# Tuning a nanobody against an Amycolatopsis XRE-family regulator

The nanobody covered a mostly helical surface, formed by both ends of the target sequence, on a transcriptional regulator with an XRE-family helix-turn-helix domain from Amycolatopsis. All structures and outcomes here were computed, with no experimental check.

Target: MHEATPELGAALRAARKNAHWGVRELARRVGVHPAVISSWELGHRTPKPLDVAGILGALGVVGEQRQWILRMALTADLDRSLPGG

Starting nanobody: QVQLQESGGGLVQAGGSLRLSCAASEHISGILATGWFRQAPGKEREFVAAITRFYDITYYADSVKGRFTISRDNAKRTQYLQMSSLKPEDTAVYYCAARTGPGSVRRPSDVDYWGQGTQVTVSS

Backbone model:
Amino acid sequence: MHEATPELGAALRAARKNAHWGVRELARRVGVHPAVISSWELGHRTPKPLDVAGILGALGVVGEQRQWILRMALTADLDRSLPGG
Amino acid sequence: QVQLQESGGGLVQAGGSLRLSCAASEHISGILATGWFRQAPGKEREFVAAITRFYDITYYADSVKGRFTISRDNAKRTQYLQMSSLKPEDTAVYYCAARTGPGSVRRPSDVDYWGQGTQVTVSS
Repeated sequence: MHEATPELGAALRAARKNAHWGVRELARRVGVHPAVISSWELGHRTPKPLDVAGILGALGVVGEQRQWILRMALTADLDRSLPGG
Repeated sequence: QVQLQESGGGLVQAGGSLRLSCAASEHISGILATGWFRQAPGKEREFVAAITRFYDITYYADSVKGRFTISRDNAKRTQYLQMSSLKPEDTAVYYCAARTGPGSVRRPSDVDYWGQGTQVTVSS
């Protein structure tokens, strides 16, 4: 896998499931359509770092797990922004 | 400073099974993902499997899906690759790999620590 977006998506899905939240509940809490959450989790779209921070805040993800996911979000955002990368 | 040691390689008949182990030489708080790569003669080192420290998210190369299983035992600082239904094309030197950066360890450039390698030979 060359892209950080699918890895970020898998981590977001794992965090949501670990917190026992459904896609619709998370979408409502962060103010997006459920399809947007699904698209991020499946790696079809790259969420912005601020969107990721909002998700983690809603899910109560803190500490090392939070930093790990935020670091992936920054990597995915840089990859999306760079030509050919 | 950090050393990874593989074990469990050897010669096995096609259709057989092997379990590879990778132990870290010391407690490592910075490792966020571990995995396995392999290299056959004349070929580049290729990704086999990986597992993340958080949530145990697993990744597999398409060529091994359904046959290989990666797992970890945090208490023993060890990760395992269970290989089943082995084929002659699985013959390679298998390398344990560890990453301290975010994400999984899917490319050789992602790897911060390599093991020495263990030979797996699958005969027909």

Numbering runs sequentially along each chain, without an antibody scheme. Every substitution was in the binder, and "the parent" means the best design at that point.

## 1. Position 102

This variant put tyrosine in place of CDR3's Pro102, which rested on target Arg71 and Met72. The thing to know is that it strengthened the predicted interaction, becoming the parent. Tyr102 lay against target Trp68 and Arg71, plausibly good partners for an aromatic ring. The backbone hydrogen bond to target Glu7 moved from binder Ser104 to Val105.

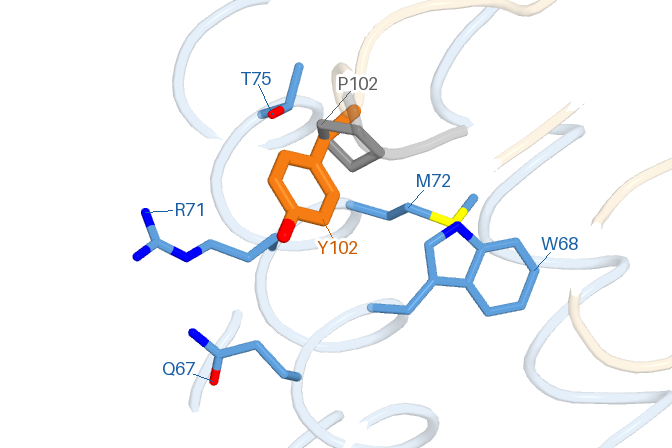
Tyrosine (orange) in place of Pro102 (gray), with target residues including Trp68, Arg71 and Met72 in blue. In every panel, a dashed line is a polar contact in that particular model; the text goes by what most predictions agree on, which may be fewer bonds.

## 2. Position 103

Phenylalanine went in place of Gly103, which only grazed target Glu7 and Thr75. With this substitution, predicted binding went down sharply. Phe103 reached target Thr75, but binder Val105 stopped packing against Glu7. Perhaps this version of the loop could not accommodate the ring.

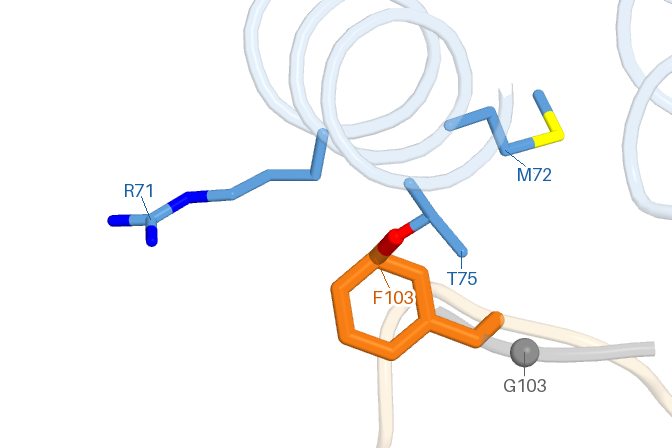
Phenylalanine in place of Gly103, near target Arg71, Met72 and Thr75.

## 3. Positions 55, 57, 102 and 104

Glutamine went in place of Tyr55, phenylalanine of Ile57, glycine of Tyr102 and threonine of Ser104. In CDR2, Tyr55 had touched target Ala14, Ala15, Asn18, Gln65 and Trp68, while Ile57 covered Ala10, Ala11 and Ala14. Tyr102 had met Trp68 and Arg71, and Ser104 had hydrogen-bonded to Glu3 and Glu7.

My read: a large predicted loss in affinity. No reliable binding arrangement emerged, and no single substitution could be blamed.

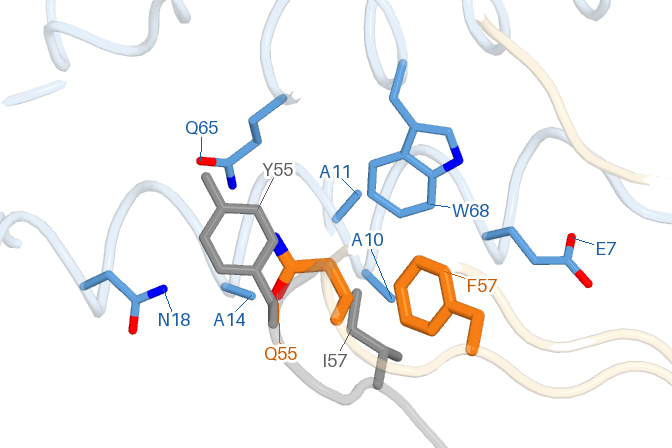
Glutamine in place of Tyr55 and phenylalanine in place of Ile57, near target Ala11, Ala14 and Trp68.

## 4. Positions 52, 53, 55 and 102

This variant had serine in place of Thr52, glutamine of Arg53, phenylalanine of Tyr55 and proline of Tyr102. Arg53 had formed a salt bridge with target Glu64, and the others all touched target Trp68. It looked like a much worse binder than the parent in the prediction. Its placement was uncertain, possibly because it gave up charge pairing and packing together.

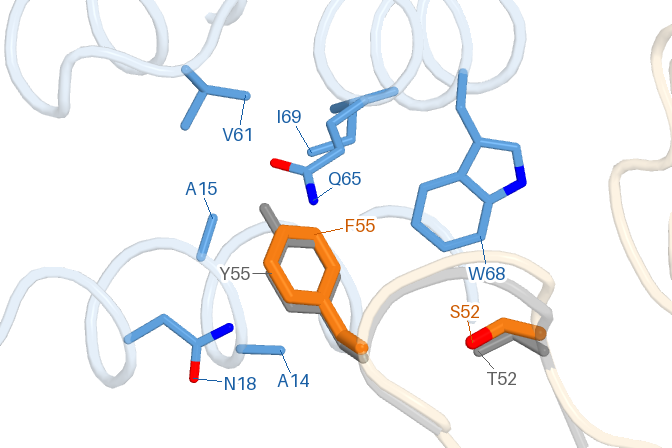
Phenylalanine in place of Tyr55 and serine in place of Thr52, near target Asn18, Gln65 and Trp68.

## 5. Position 104

Valine in place of Ser104 removed the hydroxyl from a residue hydrogen-bonded to target Glu3 and Glu7. Afterward, predicted affinity was far lower. Val104 merely packed against Glu7, binder Val105 lost its hold on that glutamate, and binder Tyr55 left target Trp68. New contacts with target Gln67 and Trp68 apparently could not compensate, suggesting that this loop arrangement relied on the serine.

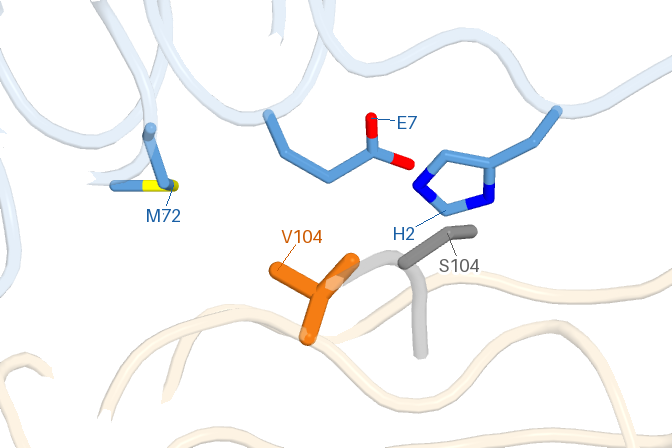
Valine in place of Ser104, with the old binder overlaid on the new pose, near target His2, Glu7 and Met72.

## 6. Position 106

Histidine went in place of Arg106, which brushed target Glu3 and Glu7. Set against the parent, its predicted binding was inferior. His106 only skimmed Glu7, so the cost may have come from losing positive charge near acidic residues.

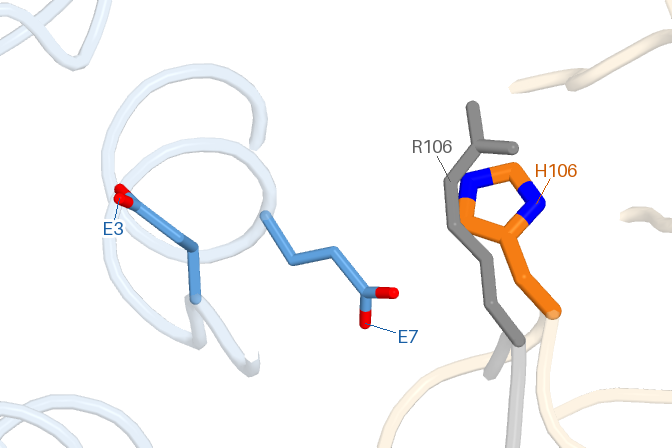
Histidine in place of Arg106, near target Glu3 and Glu7.

## 7. Position 103

Serine went in place of Gly103, still only just touching target Glu7 and Thr75. What matters here is that it strengthened the modelled interaction, and this variant became the parent. The contacts stayed marginal and did not explain the gain.

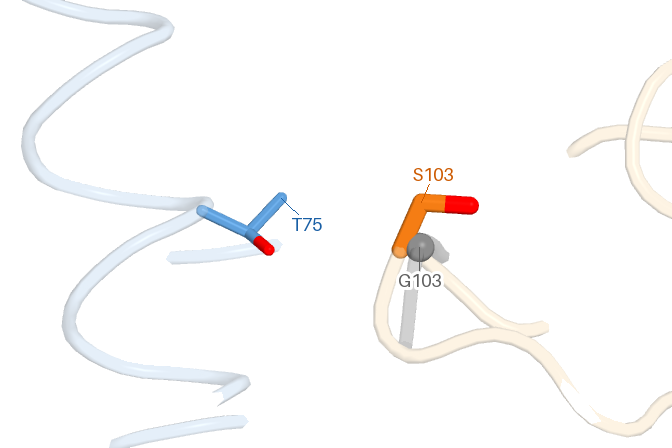
Serine in place of Gly103, near target Thr75.

## 8. Positions 52, 55, 102 and 103

Serine went in place of Thr52, phenylalanine of Tyr55, proline of Tyr102 and glycine of Ser103. The first three had contacted target Trp68, with Tyr55 also hydrogen-bonding to Gln65, while Ser103 made little contact. With these substitutions, predicted binding fell steeply, and no dependable pose remained. Since Pro102 and Gly103 simply restored the starting loop, I suspected the CDR2 pair, each of which shed a small group near the target.

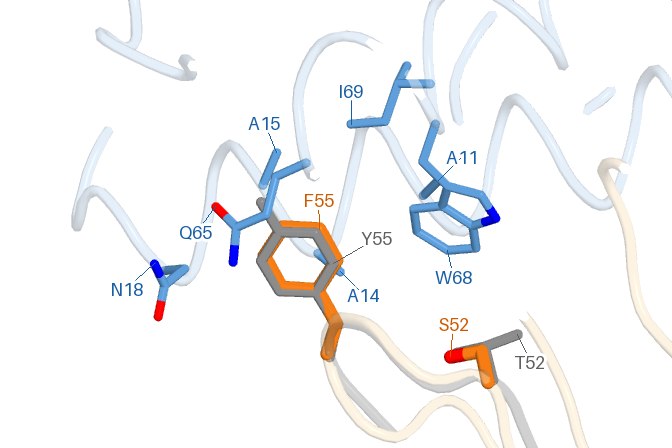
Phenylalanine in place of Tyr55 and serine in place of Thr52, near target Ala14, Gln65 and Trp68.

## 9. Positions 102 to 105

This variant had proline in place of Tyr102, phenylalanine of Ser103, valine of Ser104 and proline of Val105. Tyr102 had lain on target Trp68 and Arg71, Ser103 had grazed Glu7 and Thr75, and Ser104 and Val105 had hydrogen-bonded to Glu7. My read: a predicted gain in affinity, and all four were carried forward.

Pro102 packed against target Arg71 and Met72 and made a backbone hydrogen bond to Trp68. Phe103 nestled among target Ala4, Glu7, Met72 and Thr75. Glu7 also bonded to the binder's Val104 backbone and formed a salt bridge with its Arg106, while Pro105 made no lasting contact. Phe103 and Val104 had each fared badly alone, so the prolines may have reshaped the loop to suit them, though no substitution could take sole credit.

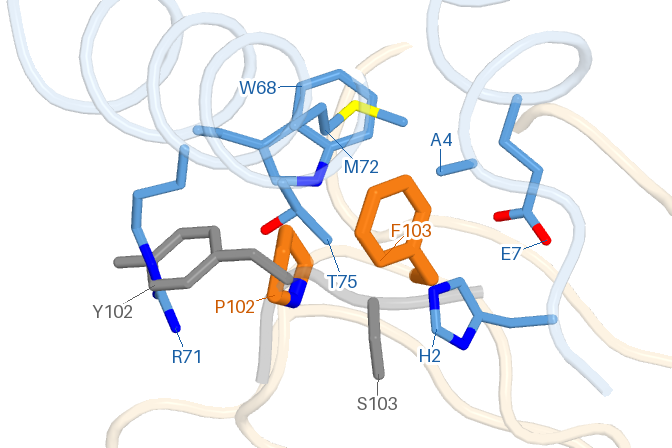
Proline in place of Tyr102 and phenylalanine in place of Ser103, near target Glu7, Trp68, Met72 and Thr75.

## 10. Position 102

Glycine went in place of Pro102, which sat on target Arg71 and Met72. This looked like a worse binder than the parent in the model. The backbone bond to target Trp68 survived but the packing vanished, suggesting that the ring supplied useful surface and perhaps stiffness.

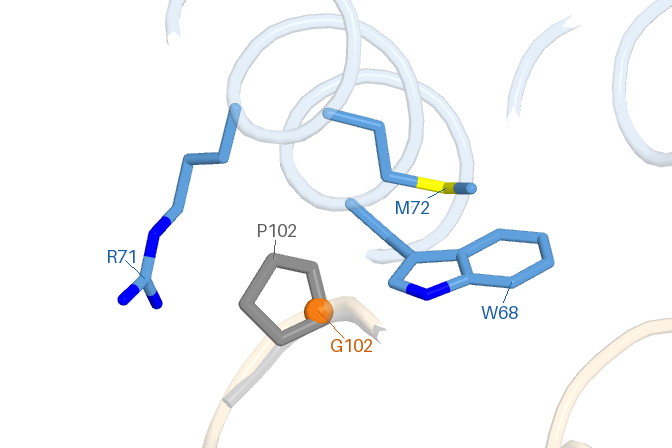
Glycine in place of Pro102, near target Trp68, Arg71 and Met72.

## 11. Position 103

Methionine went in place of Phe103, which touched target Ala4, Glu7, Met72 and Thr75. Afterward, predicted affinity was about the same, and the parent stayed. Met103 reached the same residues, so hydrophobic bulk seemed sufficient in this loop.

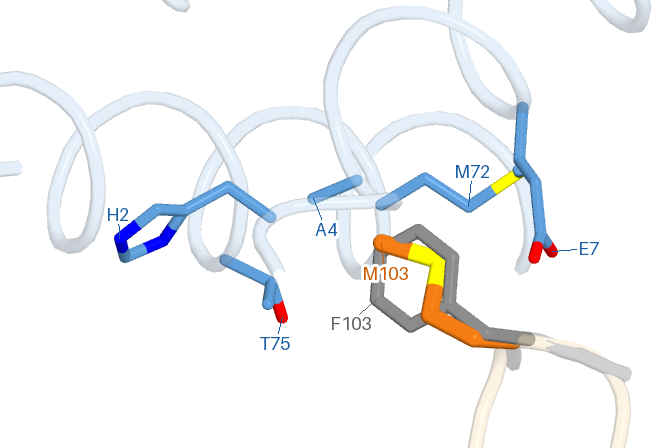
Methionine in place of Phe103, near target Ala4, Glu7, Met72 and Thr75.

## 12. Position 54

Tyrosine went in place of Phe54, which lay against target Glu64, Gln65 and Trp68. Compared with the parent, its predicted binding was essentially indistinguishable, and phenylalanine stayed. Tyr54 kept that packing and added a hydrogen bond to Glu64, which perhaps only replaced bonding to water.

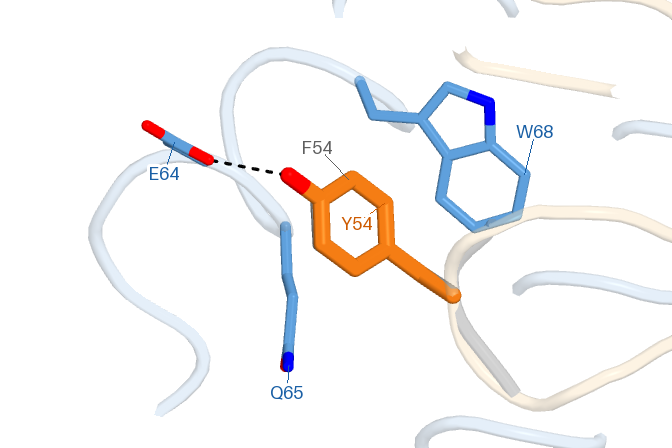
Tyrosine in place of Phe54, near target Glu64, Gln65 and Trp68.

## 13. Positions 53, 54, 55 and 103

Glutamate went in place of Arg53, tryptophan of Phe54, serine of Tyr55 and leucine of Phe103. The CDR2 residues had together engaged target Glu64, Gln65, Trp68 and the helix around Ala14, while Phe103 filled the patch by Met72. The thing to know is that this greatly weakened the predicted interaction. The binder could not be placed with confidence. Charge repulsion from target Glu64 and loss of the tyrosine ring were plausible causes, though neither was isolated.

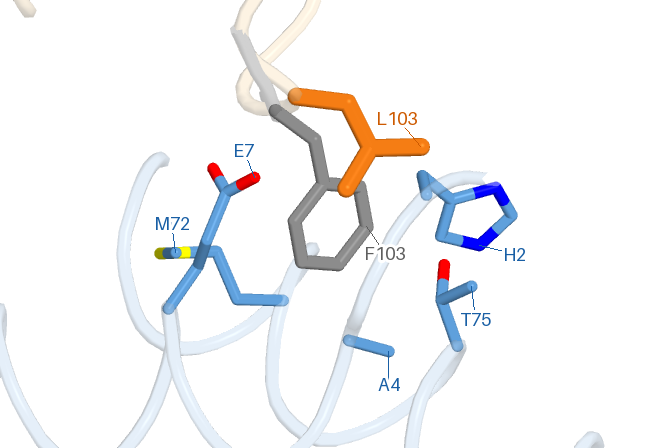
Leucine in place of Phe103, with the variant overlaid on the earlier pose, near target Ala4, Met72 and Thr75.

## 14. Position 54

Leucine in place of Phe54 removed the ring lying on target Glu64, Gln65 and Trp68. With it, predicted binding dropped a long way. Leu54 only brushed target Gln65, Trp68 and Ile69. Binder Thr52 and Tyr55 also left Trp68, and Pro102 traded its hydrogen bond there for packing. A flat ring at 54 probably held this whole cluster in position.

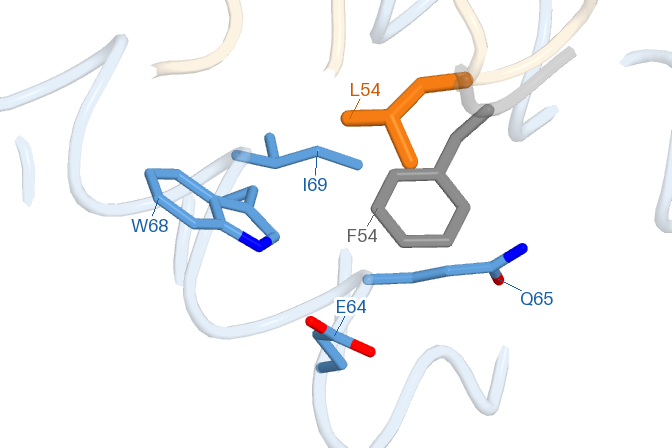
Leucine in place of Phe54, near target Glu64, Gln65, Trp68 and Ile69.

## 15. Positions 32, 103, 104 and 110

Phenylalanine went in place of CDR1's Leu32, glycine of Phe103, asparagine of Val104 and alanine of Asp110. Leu32 had touched target Trp68, Phe103 the Met72 patch and Val104 Glu7, while Asp110 had no stable contact. My read: a large loss in predicted affinity.

Phe32 reached target Trp68 and Met72, but Gly103 left its patch largely bare and Asn104 made no lasting contact. Binder Arg99 took over the Glu7 salt bridge from Arg106, and Pro102 lost its bond to Trp68. CDR3 had probably lost its seating, though the individual effects were inseparable.

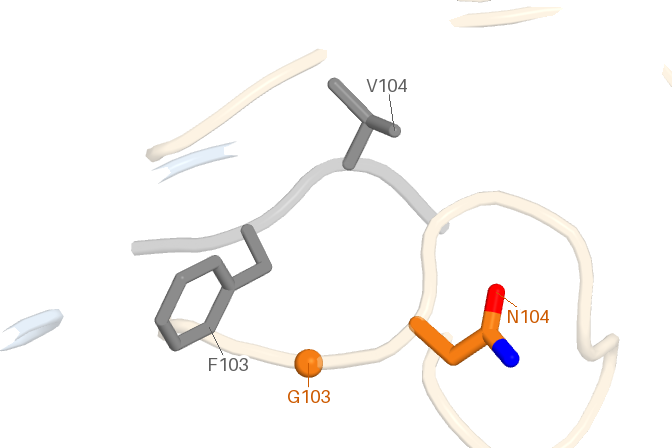
Glycine in place of Phe103 and asparagine in place of Val104, with the old binder overlaid on the new pose and no target residue close enough to draw.

## 16. Position 103

Leucine went in place of Phe103, which spanned target Ala4, Glu7, Met72 and Thr75. In the prediction it looked neither better nor worse than the parent, which was retained. Leu103 kept all but the Thr75 contact, suggesting that one was dispensable.

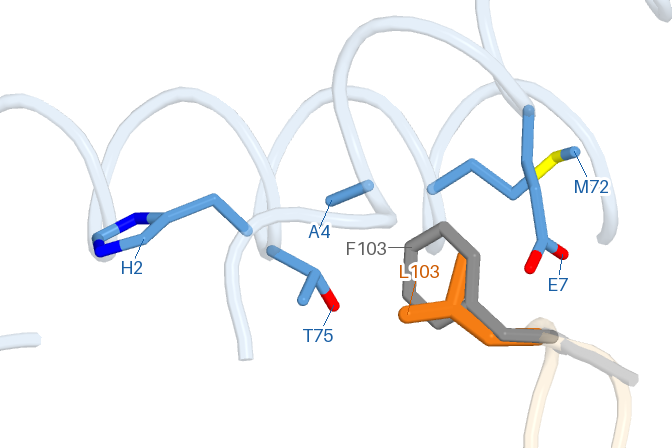
Leucine in place of Phe103, near target Ala4, Glu7, Met72 and Thr75.

## What this target wants

The best design was variant 9, predicted to bind far better than the start through a confidently modelled interface. Its net changes were Phe103, Val104 and Pro105.

Final nanobody: QVQLQESGGGLVQAGGSLRLSCAASEHISGILATGWFRQAPGKEREFVAAITRFYDITYYADSVKGRFTISRDNAKRTQYLQMSSLKPEDTAVYYCAARTGPFVPRRPSDVDYWGQGTQVTVSS

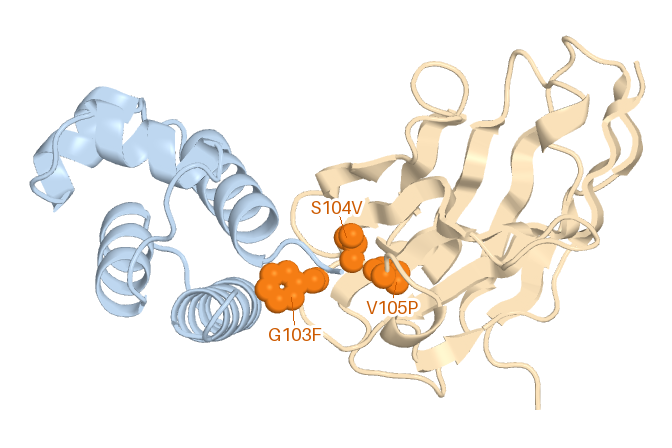
The final complex, with the target pale blue, the binder pale orange and side chains differing from the start as orange spheres.

The predictions favored surrounding target Trp68 with binder Leu32, Thr52, Phe54, Tyr55 and Pro102. Position 54 needed an aromatic ring, either phenylalanine or tyrosine. Tyr55 linked the two target helices, Ile57 covered an alanine patch, and Arg53 paired with target Glu64, although none of these was tested alone.

In CDR3, they favored Pro102, Val104 and Pro105 together with a sizeable hydrophobic residue at 103, whether phenylalanine, methionine or leucine. Target Glu7 was well served by a backbone hydrogen bond and the positive charge of binder Arg106.

They argued against leucine at 54, glycine at 102, histidine at 106 and combinations that replaced Tyr55. Phe103 or Val104 alone was also unfavorable in the loop bearing Tyr102, so this stretch was best treated as a unit.